# Fitting a minibinder to a glycogen-binding domain

Exposed tryptophans offer a binder broad, greasy faces, but when lysines and asparagines surround them, covering the rings also means accommodating charges and hydrogen-bonding groups. That was the problem at this site on an AMP-activated protein kinase glycogen-binding domain-containing protein from the PVC group.

Target sequence, possibly a single domain of the protein: MKPLKQGKTKAAVEKSTRKTFLLTAAPGSEVYIAGTMNKWNPKQHKMKDTRNNGKYTITLMLPKGLYEYKFVVNGNWQVDPDCQNWVRNPMGTLNSIVNVD

Starting 74-residue minibinder: MTFREFVLRNPNLQKVVRNIAHDYLGIDESASIDEVIKRLEELIIKDEKLINKLLSAKEPGEFYELLSKFAEEQ

In silico complex, binder last:
């Protein structure tokens, strides 16, 4: 006999999801991701080009939600060129934005 | 514009200052943003060059780097 508890359905348990970020840049570049996920620390999350073909990736476990981010390529900040979603930050530049669901 | 005003208008900068305060001052998330800003302001208020650089930053991560470098030099 199943427990019959009313008021709570099969709601999904809140959990982190694997999110992979990808950037194409020249092989041999130094590439980081910074954003709301790491409180904008530009040295915390280095992306890797494991095949040395200019495809830099990082996979992060992120709670569901909205994230602002940018890439730092050889010290230069840029939005995600493959993402059409951006927001203006009050400092006068753009951040890329993604919803992790 | 003051350091306080600049930070309070930008949620991304509030995350930066909290991260710096945690890592370098040992202030955890229980402190209010006002307390965090006050503690950082007290450390930087006499450094006019640093304040000018902070208020001219275009990226949240530039703000992070400026503050973390200052904190490491202390």
């Amino acid at each position: 006999m199943k427990p019959l508890k009313q008021g709570k359905t099969k709601a999904a348990v809140e959990k982190s999801t694997r999110k992979t970020f990808l950037l194409t840049a020249a092989p041999g570049s130094e590439v980081y991701i910074a954003g709301t996920m790491n409180k904008w620390n530009p040295k915390q999350h280095k992306m890797k080009d494991t095949r040395n073909n200019g495809k830099y990736t990082i996979t992060l476990m992120l709670p569901k939600g909205l994230y602002e981010y940018k890439f730092v390529v050889n010290g230069n900040w840029q939005v995600d060129p493959d993402c059409q979603n951006w927001v203006r930050n009050p400092m006068g530049t753009l951040n890329s934005i993604v919803n992790v669901d | 514009m003051t350091f306080r005003e600049f930070v309070l208008r930008n949620p991304n900068l509030q995350k930066v200052v909290r991260n710096i305060a945690h890592d370098y001052l040992g202030i955890d998330e229980s402190a209010s943003i006002d307390e965090v800003i006050k503690r950082l302001e007290e450390l930087i208020i006499k450094d006019e060059k640093l304040i000018n650089k902070l208020l001219s930053a275009k990226e949240p991560g530039e703000f992070y780097e400026l503050l973390s470098k200052f904190a490491e030099e202390q």

The target presented W77, K70, E68 and T93 on strands, and W40, K39, P42, P90 and M91 on loops. Every structure and binding change described here was predicted by a model, not observed. Each step edited the working design, meaning the best binder up to that point.

## 1. Positions 13 and 59

For L to N at position 13 together with E to D at position 59, the model expected binding to fall steeply, and no reliable complex emerged. Binder L13 had rested against target M91, while E59 had lain along target W77, salt-bridged K70 and hydrogen-bonded T93. Either the lost hydrophobic contact or the shorter acid could have been responsible.

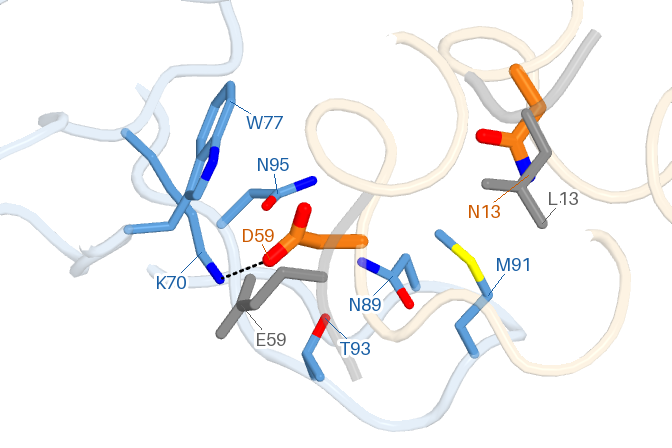
L to N at 13 and E to D at 59 near target K70, W77, M91 and T93, with old side chains gray, new ones orange and target residues blue. Each close-up shows one of several predicted models, with close polar atoms joined by dashes; some don't hold up in repeat predictions, and the text doesn't count them.

## 2. Position 58

As a result of K to L at position 58, predicted affinity dropped sharply, and the binder's placement became uncertain. K58 had hydrogen-bonded target T93 through its backbone, which leucine could also do, so the contacts did not explain the loss.

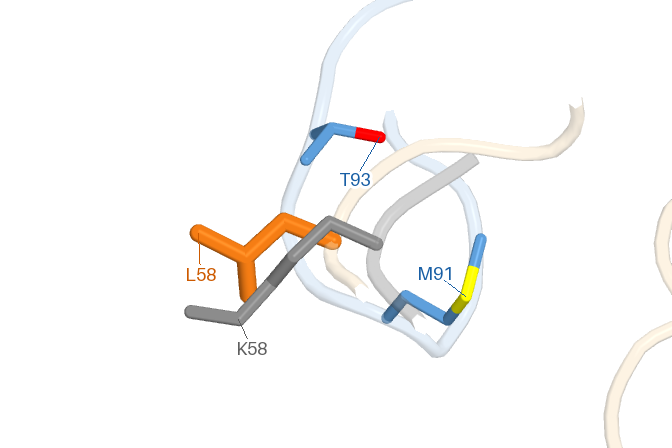
K to L at 58, beside target M91 and T93.

## 3. Position 57

In silico, the variant with A to M at position 57 was on par with the working design. Methionine, like alanine, only grazed target M91. Elsewhere, binder E29 and E65 gained salt bridges to target K39 and K43, and binder E62 met target W77, without net benefit. Alanine stayed.

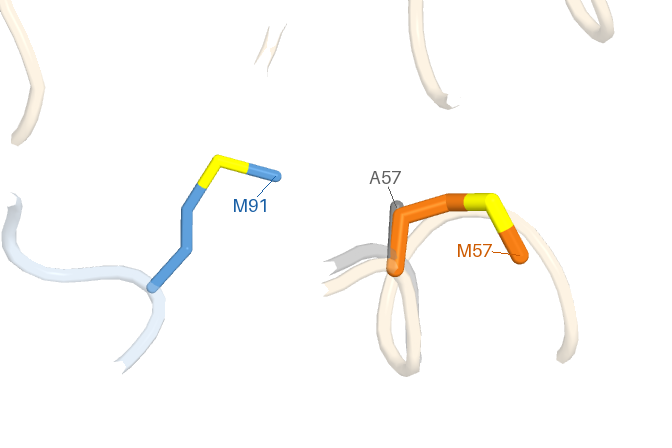
A to M at 57, beside target M91.

## 4. Position 57

For A to Y at position 57, the model expected much weaker binding and could not settle on a pose. Since methionine had been tolerated, this loop position near target M91 probably had room for a flexible chain but not a rigid ring.

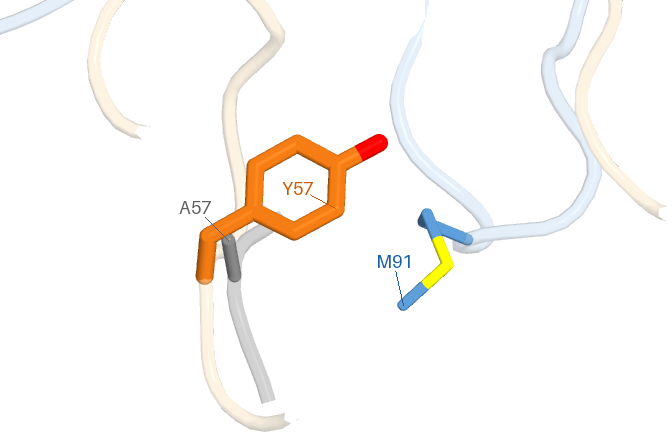
A to Y at 57, beside target M91.

## 5. Position 61

With G to D at position 61, predicted affinity decreased greatly, leaving no dependable pose. This helix 5 glycine had sat just off target W40, P42 and W77. Aspartate presumably forced both bulk and charge into a tight, nonpolar space.

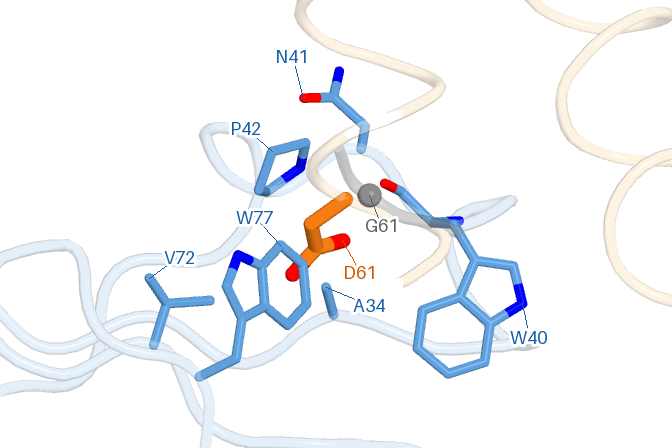
G to D at 61, overlaid on the earlier pose, near target W40, P42 and W77.

## 6. Position 15

In silico, K to D at position 15 lowered affinity relative to the working design. The helix 2 lysine had touched target T36, whereas aspartate touched target K39. Despite the opposite charges, no salt bridge appeared, and the short acid may have offered too little nonpolar surface.

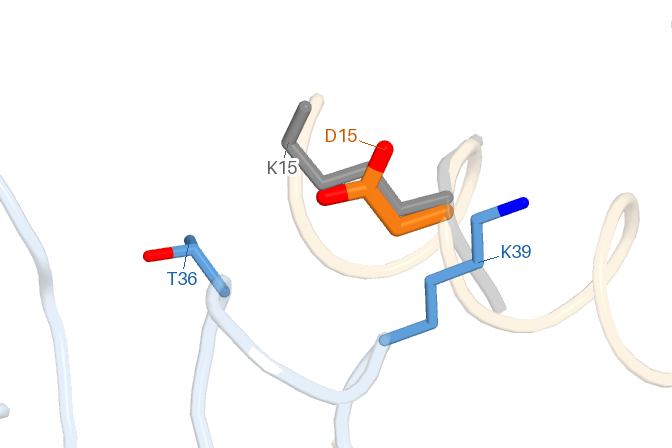
K to D at 15, with target T36 and K39.

## 7. Position 60

For P to W at position 60, the model expected binding to fall heavily and gave no trustworthy arrangement. Proline had nestled against target W40 and M91 at the start of helix 5. An indole was probably too large there, and it also removed proline's backbone restraint.

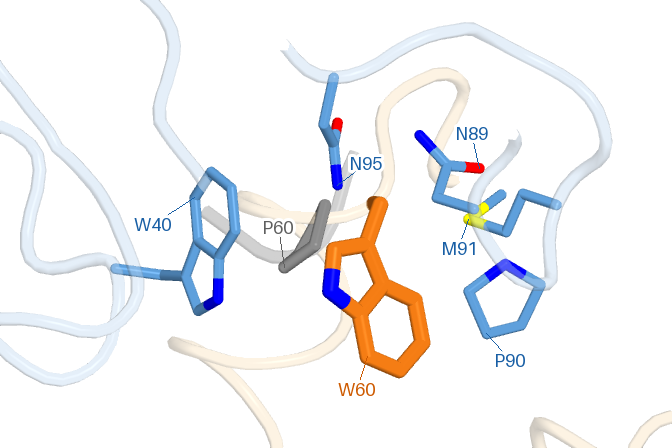
P to W at 60, near target W40 and M91.

## 8. Positions 6 and 64

As a result of F to K at position 6 and Y to H at position 64, predicted affinity increased greatly, and this became the working design. In helix 1, lysine kept phenylalanine's contact with target M91. In helix 5, histidine still covered target W40, N41 and P42 but lacked tyrosine's hydrogen bond to N41. Binder E62 also gained contact with target W77. These small shifts did not account for so large a gain, and neither edit could be credited alone.

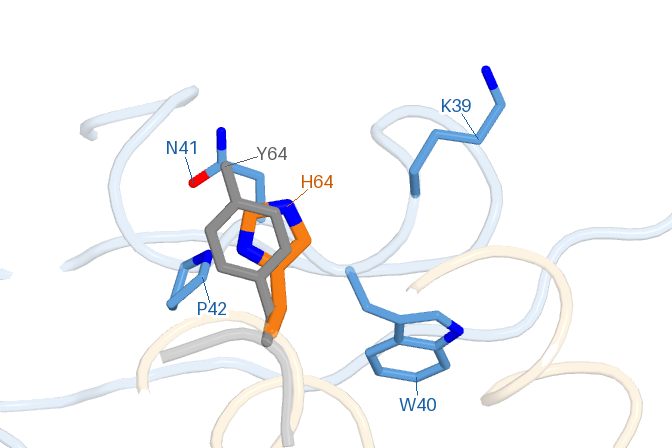
Y to H at 64, against target W40, N41 and P42.

## 9. Positions 58 and 59

In silico, the variant with K to L at position 58 and E to Q at position 59 declined severely and lacked a credible pose. Glutamine could not retain the salt bridge to target K70. However, leucine at 58 had been very damaging alone, so the charge's importance remained unresolved.

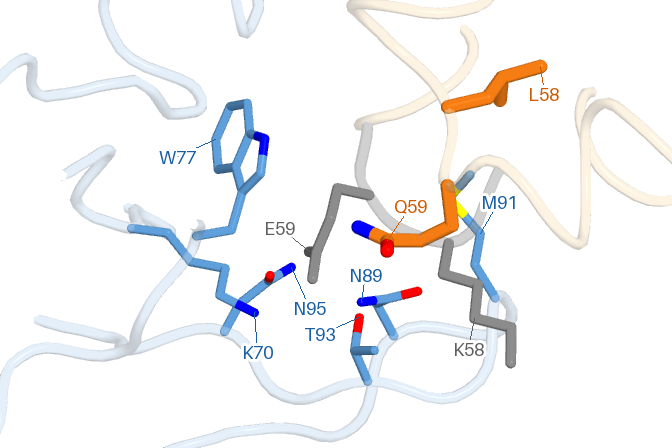
K to L at 58 and E to Q at 59, overlaid on the earlier pose, near target K70, W77 and T93.

## 10. Position 10

For N to D at position 10, the model expected binding to rise, and the edit was kept. Both residues leaned against target P90, while binder E62 lost its contact with target W77. The contacts offered no explanation, though aspartate often caps a helix well and may have steadied the start of helix 2.

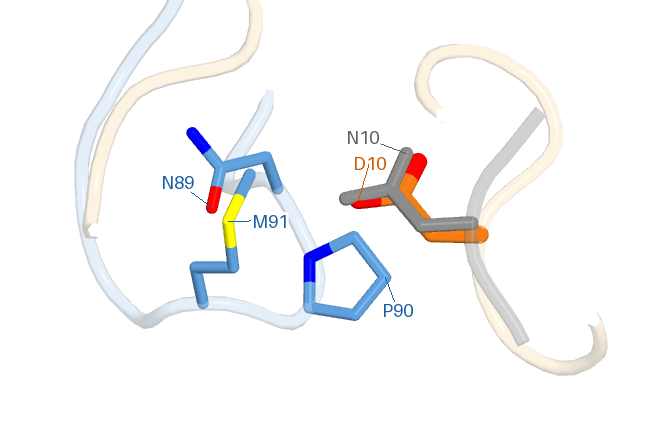
N to D at 10, beside target N89, P90 and M91.

## 11. Position 71

With A to S at position 71, predicted affinity decreased sharply. Neither residue made lasting contact with the target, so any cause was probably indirect. Serine, a poorer helix former, may have unsettled helix 5.

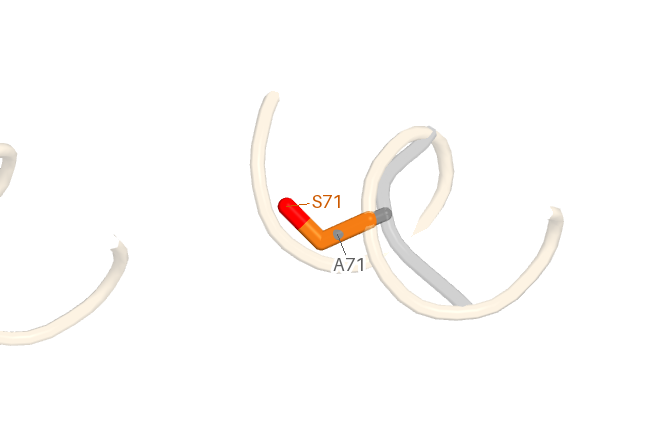
A to S at 71, with the old binder overlaid on the new pose and no target residue nearby.

## 12. Position 11

In silico, P to R at position 11 left affinity about level with the working design. Neither side chain engaged the target from this spot at the start of helix 2, and proline was retained.

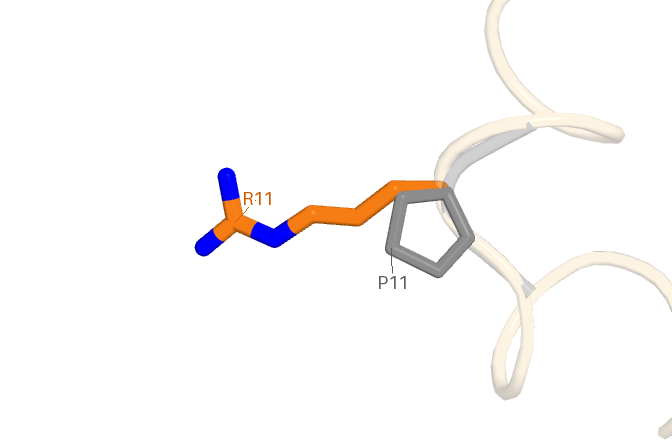
P to R at 11, with no target residue close enough to draw.

## 13. Position 27

For I to V at position 27, the model expected binding to hold. This loop residue lay off the interface before and after, and trimming one carbon apparently mattered little. Isoleucine stayed.

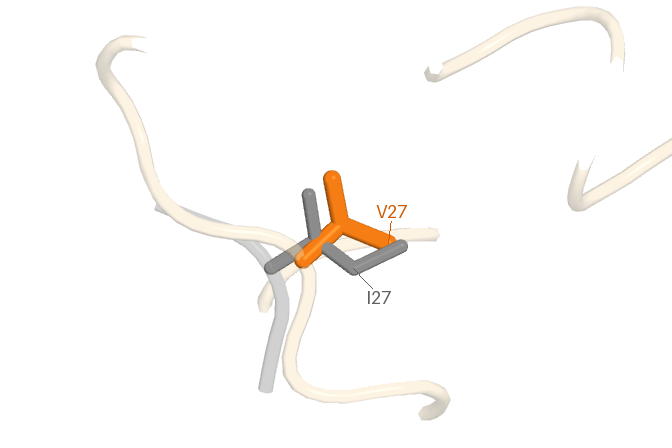
I to V at 27, with no target residue nearby.

## 14. Position 59

As a result of E to P at position 59, predicted affinity plunged, and the model could no longer place the binder reliably. Proline could replace neither the salt bridge to target K70 nor glutamate's reach along target W77 and T93. It may also have distorted the loop.

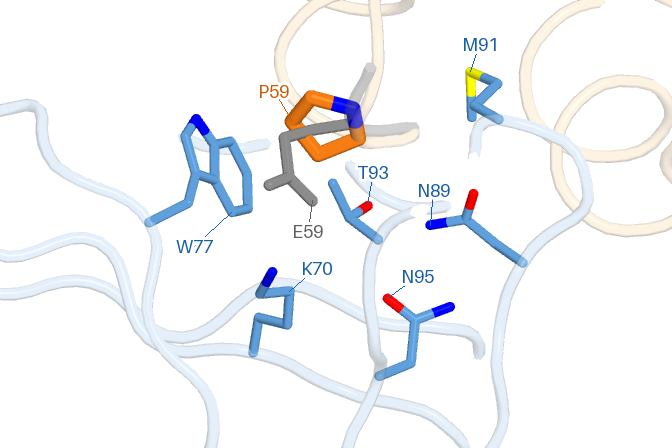
E to P at 59, overlaid on the earlier pose, near target K70, W77 and T93.

## 15. Position 15

In silico, the variant with K to I at position 15 improved on the working design and replaced it. The contact moved from target T36 to K39, as it had with aspartate, so the switch alone was not the reason. Isoleucine plausibly suited the hydrocarbon stem of K39 while removing a like charge from its vicinity.

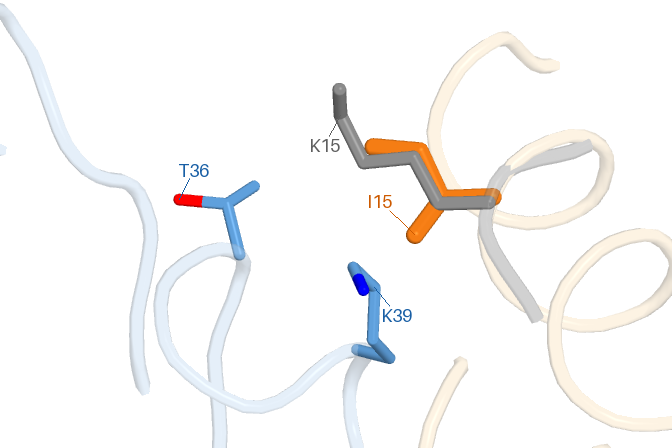
K to I at 15, with target T36 and K39.

## 16. Position 60

For P to F at position 60, the model expected a large fall in binding. Phenylalanine still contacted target W40 and M91, but binder E59 lost its hydrogen bond to target T93. Together with the tryptophan result, this suggested that an aromatic ring could not stand in for compact, rigid proline.

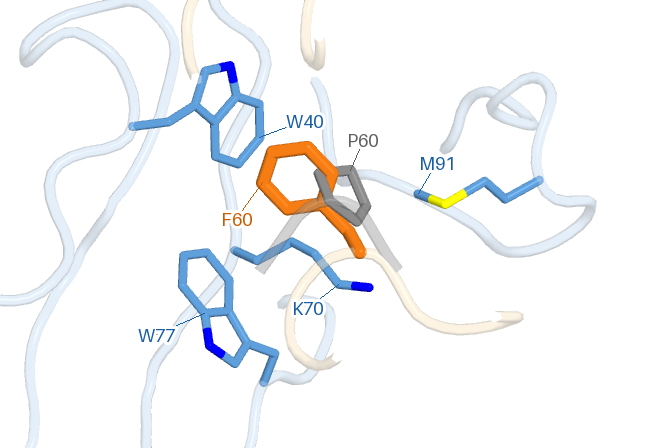
P to F at 60, with the old binder overlaid on the new pose, near target W40, K70, W77 and M91.

## 17. Position 62

With E to D at position 62, predicted affinity held, and the edit was not adopted. Glutamate in helix 5 had only brushed target W77, whereas aspartate lay against it and formed a hydrogen bond. Meanwhile, binder E59 lost its hydrogen bond to target T93, and the two changes may have cancelled.

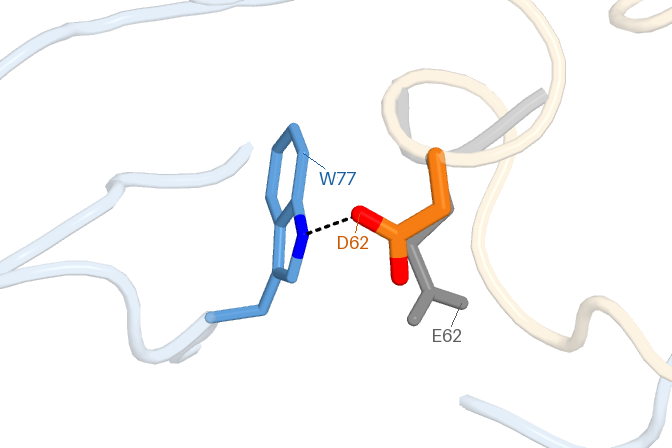
E to D at 62, beside target W77.

## 18. Positions 61 and 62

In silico, G to L at position 61 with E to V at position 62 fell far below the working design, without a convincing pose. Both original residues had skimmed target W77, and glycine also W40 and P42. Crowding at 61 would fit the earlier aspartate result, although valine may have contributed.

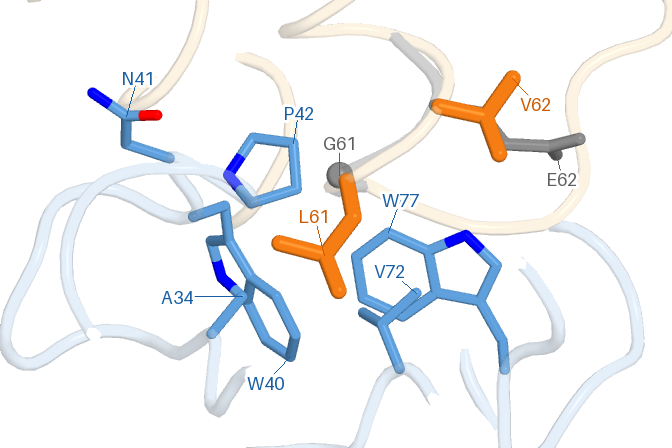
G to L at 61 and E to V at 62, overlaid on the earlier pose, near target W40, P42 and W77.

## 19. Positions 10 and 12

For D to W at position 10 and N to L at position 12, the model expected binding to fall drastically and found no reliable fit. Leucine could not reproduce binder N12's hydrogen bonds to target W40 and E68, and tryptophan put a large ring where aspartate had met target P90. Either could have caused the loss.

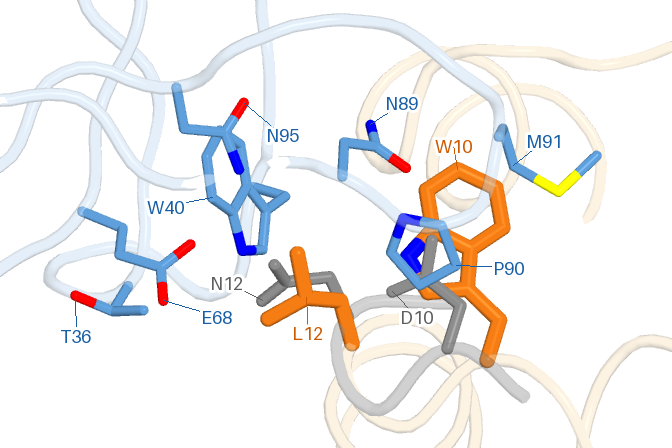
D to W at 10 and N to L at 12, near target W40, E68 and P90.

## What this target wants from a binder

The best design came from step 15 and carried F to K at position 6, N to D at 10, K to I at 15 and Y to H at 64. Its interface was modelled with confidence, and its predicted binding was far better than at the start.

Final sequence: MTFREKVLRDPNLQIVVRNIAHDYLGIDESASIDEVIKRLEELIIKDEKLINKLLSAKEPGEFHELLSKFAEEQ

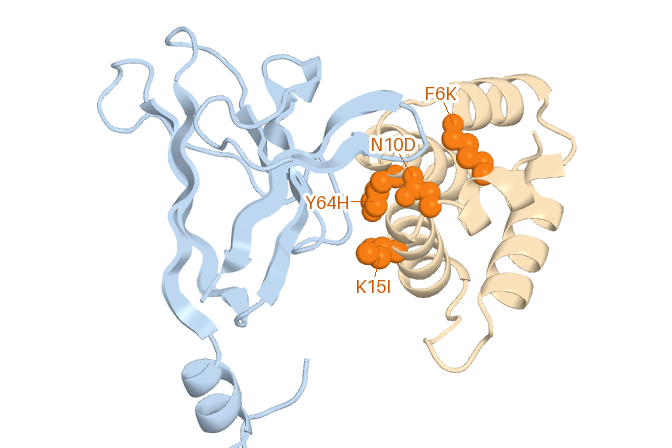
The final complex, with the target pale blue, the binder pale orange and side chains differing from the start as orange spheres.

The predictions favored keeping binder residues 58 to 61 intact: lysine at 58, glutamate at 59 reaching target K70, W77 and T93, proline at 60 against target W40 and M91, and glycine at 61, where there seemed to be no room for a side chain. In helix 2, binder N12 supplied hydrogen bonds to target W40 and E68, while L13 and V16 gave nonpolar cover to target M91 and W40, although none of the three was tested alone.

Around that core, the model preferred aspartate at 10 near target P90, a hydrophobic residue at 15 against target K39, and, as a pair, lysine at 6 and histidine at 64. It disfavored aromatic rings at 57 and 60, leucine at 58, proline at 59, an acid at 15 and serine at 71, even though that last position lay outside the interface.